Engineer: This site on phosphoheptose isomerase mixes greasy side chains with charged groups and exposed backbone, so a nanobody must cover the former without leaving the latter buried and unpaired.

The target is: MKYVVDIDGTICFPGEGDAVYTHARPREDRIRRINQLYIEGNEVIYLTSRGMGRYNNDRQKAHDEFYEFTKKQLCEWGCMFDALYLGKPSGDIYIDDKGVSDHEFFN

The starting nanobody is: QLQLVESGGGLVQAGGSLRLSCTASGSASSLGWFRQGPGKEREFVASINLKLGNIYYVDSVKGRFTISRDNAKNTLYLQMNSLKSEDTAVYYCAARRKVGGKMVWHWGKGTRVTVSS

The two are predicted to dock like this:
């Protein structure tokens, strides 16, 4: 199965203010759950809206600014994944027929 | 076709070292090692993602085991240092690839490692 997983608020607690990404704290129990999916042979993709609000949804600017930092941070947290994508449109609510809230998935 | 051939297993005293080799042919997104101890299920040990370059270790081997590869020889290595009796297992070389739209692990036949106390 293929899992597309959000980052901020889902597998980490965001930092505050200007340190929202740099001081994010990993949710180690959730990361272990996602890593187990990877180990069992499921495909794991991280998709994030990091930088999209700052750059008015300019995908290229968000990627150029945050991709390498985010990839390094996921690796430091020990996340296993097959791909990382930035460029998720920034929004308050996502409506999707395949969506599940983090509370439903992890609880 | 994907083929995985392990070697380098053997008997070693606790605290000793051993280096496992795996010749891997075919395409894969990741290469790695799993192990199966007596009476246990197969467990993940280490992997390297060939596209992203990321290396992962299970916590119980961090700092003691090192995964690496030699692209010219199509060979994956696992250097095992400071071996403990709990490391006794059959070690499987593993390759991760997409088959029929699904991500799967493929394993070799394994090589036995016995750590005596």
């Amino acid at each position: 199965m293929k899992y597309v997983v959000d980052i901020d608020g889902t597998i980490c607690f965001p930092g505050e203010g200007d340190a929202v990404y740099t001081h994010a704290r990993p949710r180690e129990d959730r990361i272990r759950r996602i890593n187990q999916l990877y180990i069992e042979g499921n495909e794991v993709i991280y998709l994030t809206s990091r930088g999209m609000g700052r750059y008015n949804n300019d995908r290229q600017k968000a990627h150029d600014e945050f991709y390498e930092f985010t990839k390094k941070q996921l690796c430091e947290w020990g996340c296993m994944f097959d791909a990382l994508y930035l460029g998720k449109p920034s929004g308050d609510i996502y409506i999707d027929d395949k969506g599940v809230s983090d509370h439903e998935f992890f609880n | 076709q994907l083929q995985l051939v392990e070697s380098g297993g053997g008997l070693v005293q606790a605290g000793g070292s051993l280096r496992l080799s795996c010749t891997a042919s075919g395409s894969a997104s990741s290469l790695g090692w799993f192990r199966q101890g007596p009476g246990k299920e197969r467990e993940f040990v280490a992997s390297i993602n060939l596209k992203l370059g990321n290396i992962y270790y299970v916590d119980s081997v961090k700092g003691r085991f090192t995964i690496s590869r030699d692209n010219a020889k199509n060979t994956l290595y696992l250097q095992m240092n400071s071996l403990k009796s709990e490391d006794t297992a059959v070690y499987y070389c593993a390759a991760r690839r997409k088959v029929g739209g699904k991500m799967v692990w493929h394993w070799g036949k394994g090589t036995r490692v016995t750590v005596s106390s």

Analyst: Every structure and outcome here is a computed prediction, unconfirmed by experiment. Numbering runs sequentially along each chain, without an antibody scheme.

Engineer: What about glutamine in place of the binder's Leu52, valine in place of Arg96 and threonine in place of Trp105?

Analyst: Leu52 meets target Phe81, and Trp105 hydrogen-bonds to target Ile39's backbone. Arg96 forms a salt bridge with target Asp82, lies against Tyr38, and hydrogen-bonds to that tyrosine and the Tyr38 and Asn42 backbones. Predicted affinity is far lower, with no reliable placement. Losing arginine's network is a plausible cause, though not isolated.

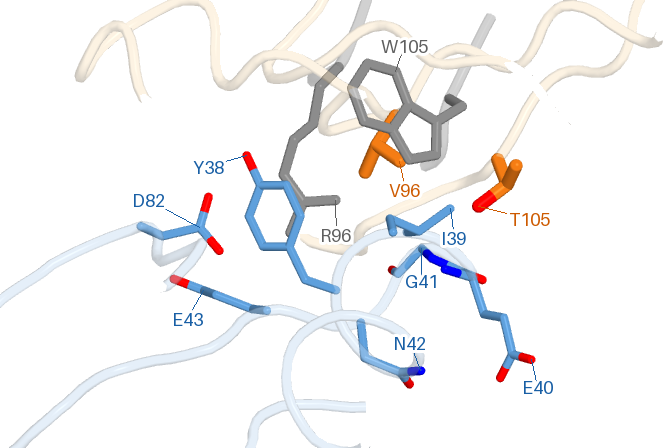
Valine in place of Arg96 and threonine in place of Trp105 near target Tyr38, Ile39 and Asp82, with old side chains gray, new ones orange and target residues blue. Only one of the repeated predictions is pictured each time, with dashes for its possible hydrogen bonds; only those that persist from model to model count as bonds in the text.

Engineer: And tyrosine in place of Met103, which rests against target Glu43?

Analyst: It is predicted to be neutral, so the starting design remains the current lead. The ring also reaches target Gly41 and Asp82, apparently to little benefit.

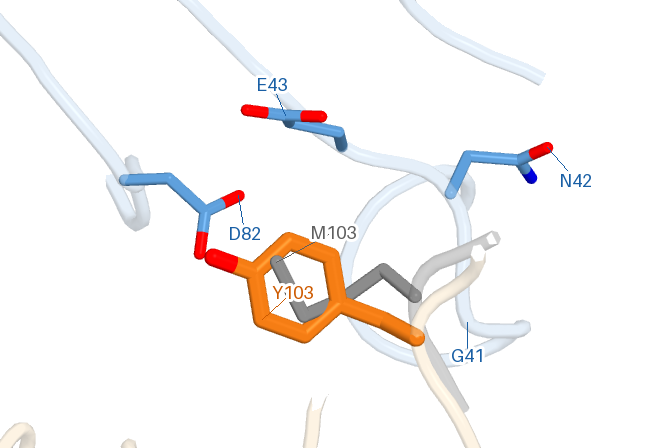
Tyrosine in place of Met103, near target Gly41, Glu43 and Asp82.

Engineer: Aspartate in place of Asn49, glutamate in place of Tyr56 and asparagine in place of Arg96?

Analyst: Asn49 grazes target Tyr38 and Phe81, Tyr56 covers target Gly78 and Met80, and Arg96 holds its network. This candidate badly underperforms in silico, and its pose is uncertain. Adding acids while removing a positive charge may suit the surface around target Asp82 poorly.

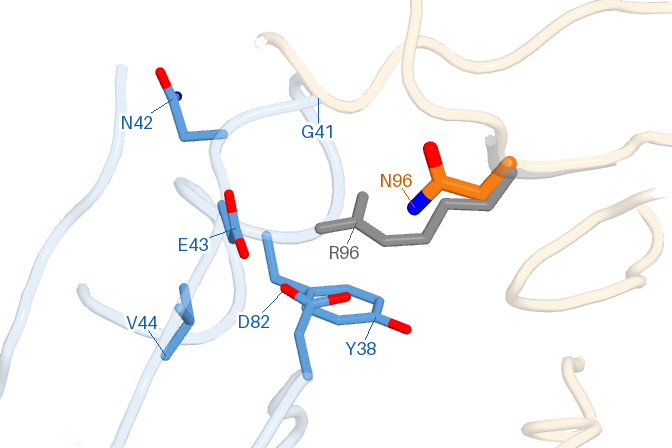
Asparagine in place of Arg96, overlaid on the earlier pose near target Tyr38 and Asp82.

Engineer: What does tyrosine in place of Trp105 do, given that bond to target Ile39?

Analyst: It is expected to help, and this becomes the current lead. Tyrosine keeps the bond and settles against target Gly41, although binder Ser30 loses its bond to target Tyr38. The smaller ring may fit this turn more closely.

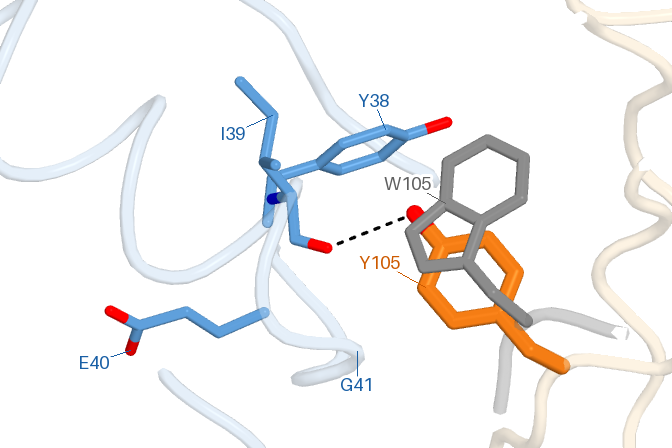
Tyrosine in place of Trp105, near target Ile39 and Gly41.

Engineer: Histidine in place of Asn49, alanine in place of Asn54 and leucine in place of Lys98?

Analyst: Asn49 now hydrogen-bonds to target Phe81's backbone, Asn54 touches target Cys75, and Lys98 pairs with target Glu43 near the like-charged Lys2. Predicted affinity is lower. Ala54 keeps its contact and Tyr105 gains a bond to target Tyr38's backbone, but His49 and Leu98 only skim the surface. The lost polar pairings may be responsible.

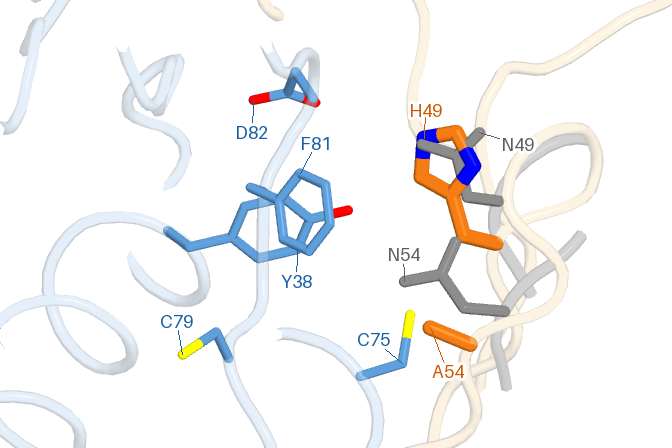
Histidine in place of Asn49 and alanine in place of Asn54, near target Cys75 and Phe81.

Engineer: How about tyrosine in place of Arg96, the partner of target Tyr38, Asn42 and Asp82?

Analyst: By the model, it is far less likely to bind. Tyr96 merely brushes target Gly41, and binder Met103 and Tyr105 lose packing, despite new hydrogen bonds elsewhere. This lone change suggests that a ring cannot replace arginine's charge and hydrogen-bond donors.

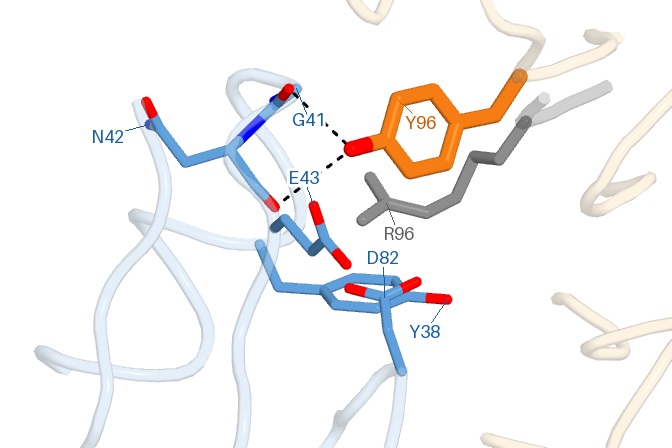
Tyrosine in place of Arg96, near target Tyr38, Gly41 and Asp82.

Engineer: And leucine in place of Tyr56?

Analyst: Tyr56 currently lies against target Cys79 and Met80, bonding to the cysteine's backbone. Predicted affinity is about unchanged, so tyrosine stays. Leucine contacts target Asn35, Ile39 and Met80, and that packing may offset the lost bond.

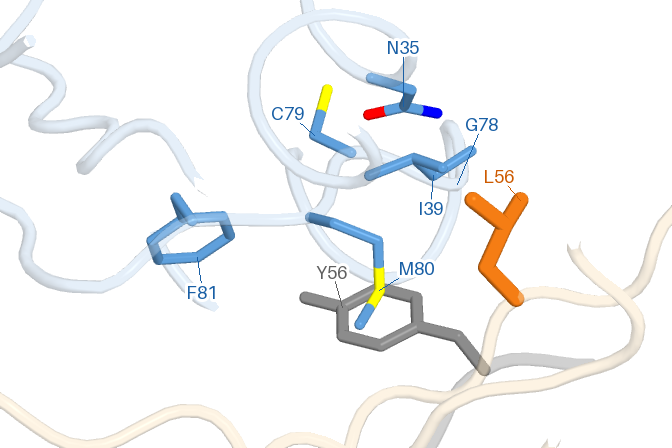
Leucine in place of Tyr56, near target Asn35, Ile39 and Met80.

Engineer: Proline in place of Asn54, threonine in place of Lys102 and leucine in place of Tyr105?

Analyst: Asn54 meets target Cys75, Lys102 has no lasting contact, and Tyr105 engages target Ile39 and Gly41. The candidate outperforms in silico and becomes the current lead. Pro54 and Leu105 retain the packing, Thr102 stays free, and the bond to target Ile39 disappears. These contacts don't explain the gain, though proline might stiffen its loop.

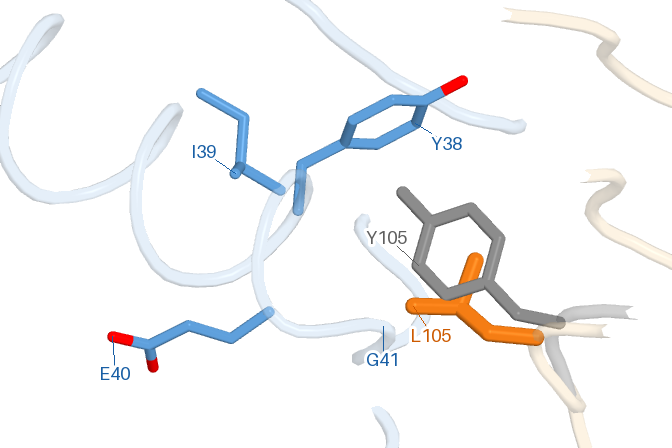
Leucine in place of Tyr105, near target Ile39 and Gly41.

Engineer: Tryptophan in place of Ser30, methionine in place of Asn49 and phenylalanine in place of Tyr56?

Analyst: Ser30 grazes target Tyr38, Asn49 bonds to target Phe81's backbone, and Tyr56 spans target Gly78 to Met80, bonding to Cys79. The combination is predicted to be strongly deleterious, and no dependable pose emerges. Added bulk or lost hydrogen-bonding groups could be to blame.

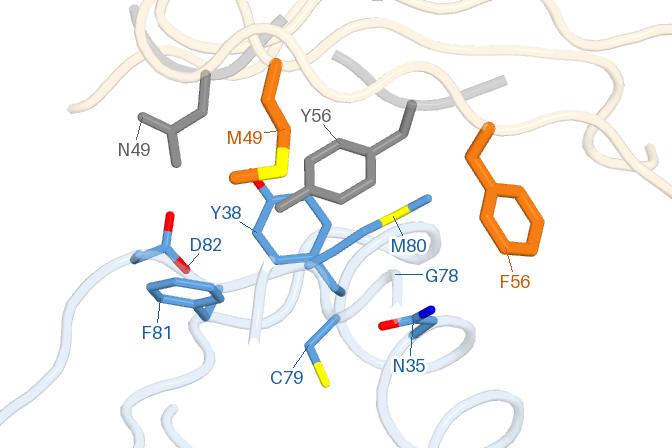
Phenylalanine in place of Tyr56 and methionine in place of Asn49, near target Cys79, Met80 and Phe81.

Engineer: What about methionine in place of Pro54, beside target Cys75?

Analyst: The change is predicted to be neutral, so proline stays. Methionine additionally reaches target Phe81, but its flexibility may cancel that benefit.

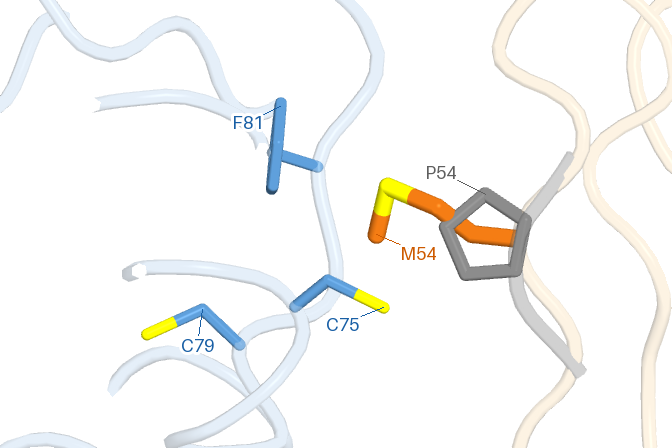
Methionine in place of Pro54, near target Cys75 and Phe81.

Engineer: Histidine in place of both Lys98 and Met103, with glutamine in place of Leu105?

Analyst: Lys98 and Met103 engage target Glu43, while Leu105 covers target Gly41. This is expected to hurt greatly. His103 hydrogen-bonds to target Glu43 and touches Asp82, but His98 disengages and Gln105 scarcely reaches the target. The new bonds seemingly cannot repay the lost salt bridge and packing.

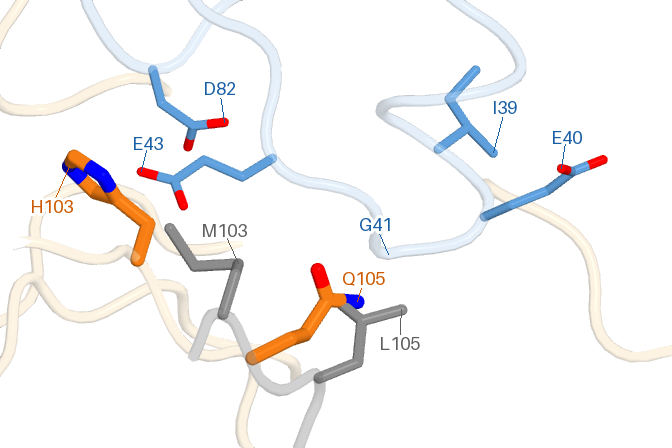
Histidine in place of Met103 and glutamine in place of Leu105, near target Gly41 and Glu43.

Engineer: Alanine in place of Ser30, phenylalanine in place of Asn49 and isoleucine in place of Met103?

Analyst: The old residues meet target Tyr38 lightly, Phe81's backbone and Glu43, respectively. Predicted affinity is much lower, and the placement is unresolved. A bulky ring replacing Asn49's bonding amide is one possible cause.

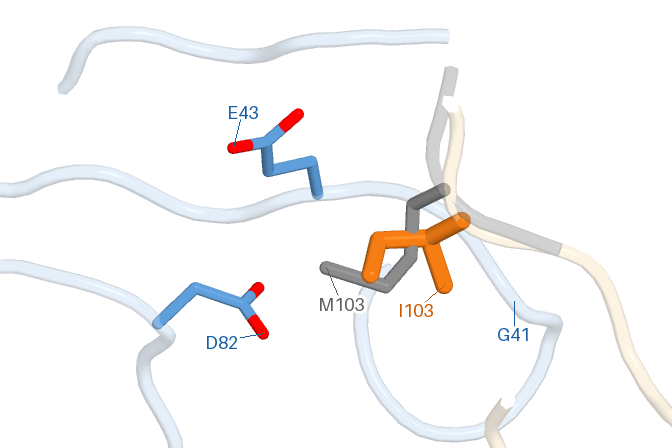
Isoleucine in place of Met103, near target Glu43 and Asp82.

Engineer: Valine in place of Ala28, tryptophan in place of Pro54 and tyrosine in place of Leu105?

Analyst: Ala28 has no persistent contact, Pro54 touches target Cys75, and Leu105 covers target Gly41. Predicted affinity is higher, making this the current lead. Trp54 spreads across target Tyr38, Cys75, Met80 and Phe81, bonding to Phe81's backbone as binder Asn49 lets go. Tyr105 bonds to the target's Tyr38 and Ile39 backbones, while Val28 stays unengaged. Both rings plausibly contribute by combining burial with hydrogen bonding.

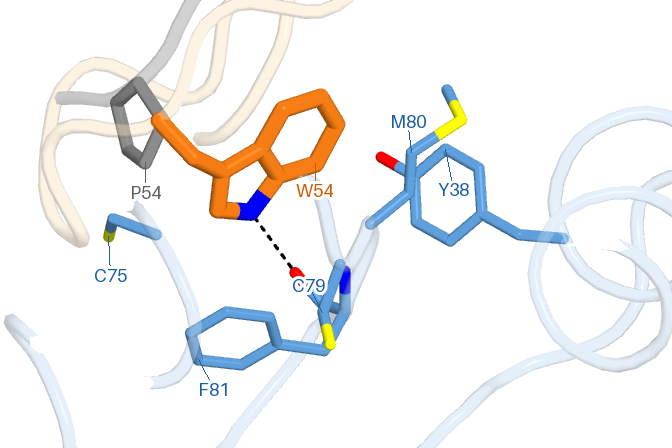
Tryptophan in place of Pro54, near target Tyr38, Cys75, Met80 and Phe81.

Engineer: Tryptophan in place of Lys51, leucine in place of Trp54 and isoleucine in place of Tyr56?

Analyst: Lys51 brushes target Lys71, Trp54 fills its patch, and Tyr56 covers target Gly78 and Met80. The model makes this candidate far less likely to bind. Trp51 finds no stable partner, Ile56 preserves the packing, and Leu54 keeps only target Cys75 and Phe81. Reduced coverage there may account for part of the drop.

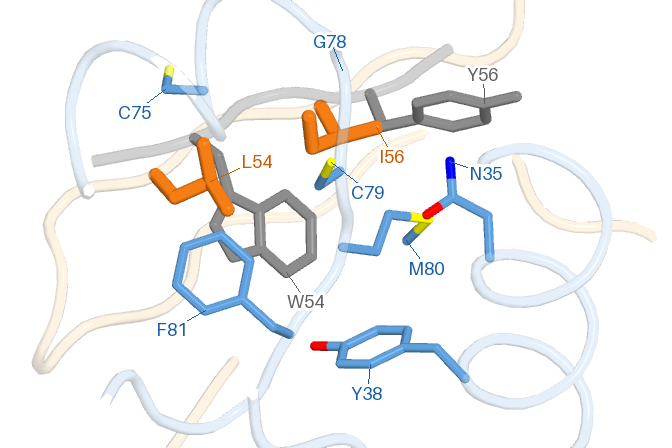
Leucine in place of Trp54 and isoleucine in place of Tyr56, near target Cys75, Met80 and Phe81.

Engineer: Alanine in place of Trp54, leucine in place of Lys98 and isoleucine in place of Met103?

Analyst: Trp54 covers the same patch, Lys98 pairs with target Glu43, and Met103 meets target Glu43 and Asp82. The set is predicted to be deleterious. Ala54 reaches only target Cys75, while Leu98 and Ile103 touch target Glu43 without pairing its charge. Lost burial and the missing salt bridge could both matter.

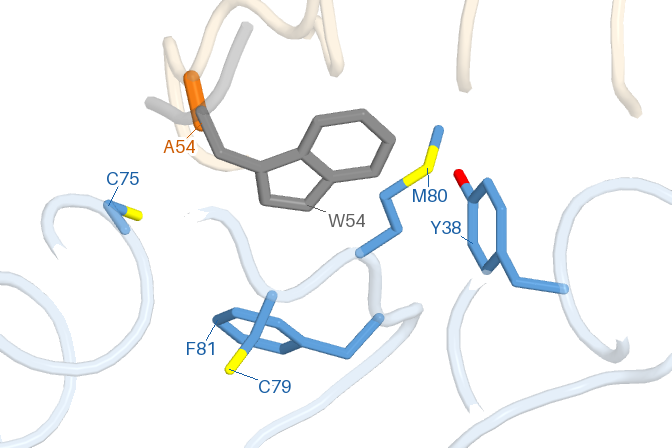
Alanine in place of Trp54, near target Tyr38, Cys75 and Phe81.

Engineer: Histidine in place of Ser47, alanine in place of Gly53 and leucine in place of Arg96?

Analyst: Ser47 and Gly53 skim target Met80 and Cys75, respectively, and Arg96 holds its network. The candidate underperforms in silico. His47 contacts target Tyr38 and Met80, Ala53 remains peripheral, and Leu96 meets target Tyr38 and Gly41. Such packing probably cannot replace arginine's polar bonds.

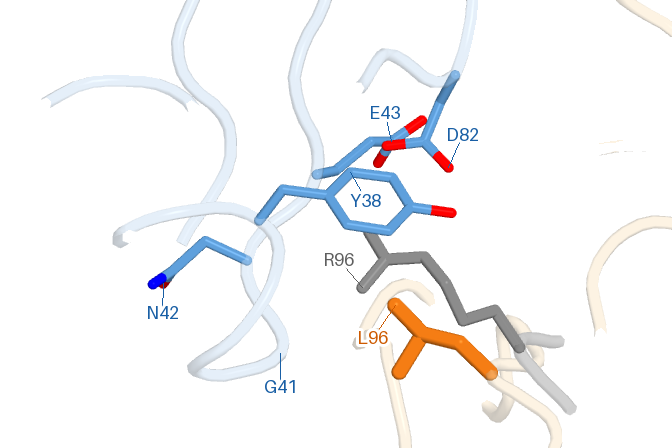
Leucine in place of Arg96, near target Tyr38, Asn42 and Asp82.

Engineer: Which design comes out best overall?

Analyst: The one carrying Val28, Trp54, Thr102 and Tyr105, with a confidently modelled interface and far higher predicted affinity than the start: QLQLVESGGGLVQAGGSLRLSCTASGSVSSLGWFRQGPGKEREFVASINLKLGWIYYVDSVKGRFTISRDNAKNTLYLQMNSLKSEDTAVYYCAARRKVGGTMVYHWGKGTRVTVSS

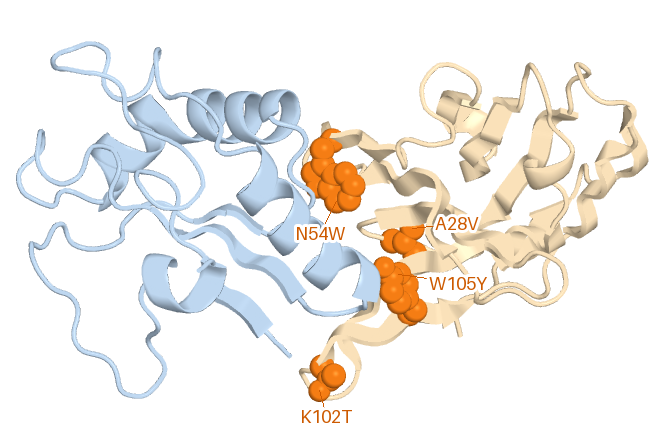
The final complex, with the target pale blue, the binder pale orange and side chains differing from the start as orange spheres.

Engineer: So what does this target want from a binder?

Analyst: The predictions most clearly favor arginine at binder position 96, linking target Tyr38, Asn42 and Asp82. They also favor rings that both pack and bond to backbone: Tyr105 beside target Ile39 and Gly41, and Trp54 across the patch around target Met80 and Phe81. Support for Trp54, and for Lys98 opposite target Glu43, comes only from combined changes. Binder Phe34 and Phe44 cover target Ile39 but are never varied, while position 56 tolerates leucine and 103 tolerates tyrosine.

The predictions argue against replacing Arg96 and, less certainly, against shrinking Trp54, removing Lys98's charge or putting bulky or acidic residues at binder position 49. They favor adding packing while the polar pairings stay intact.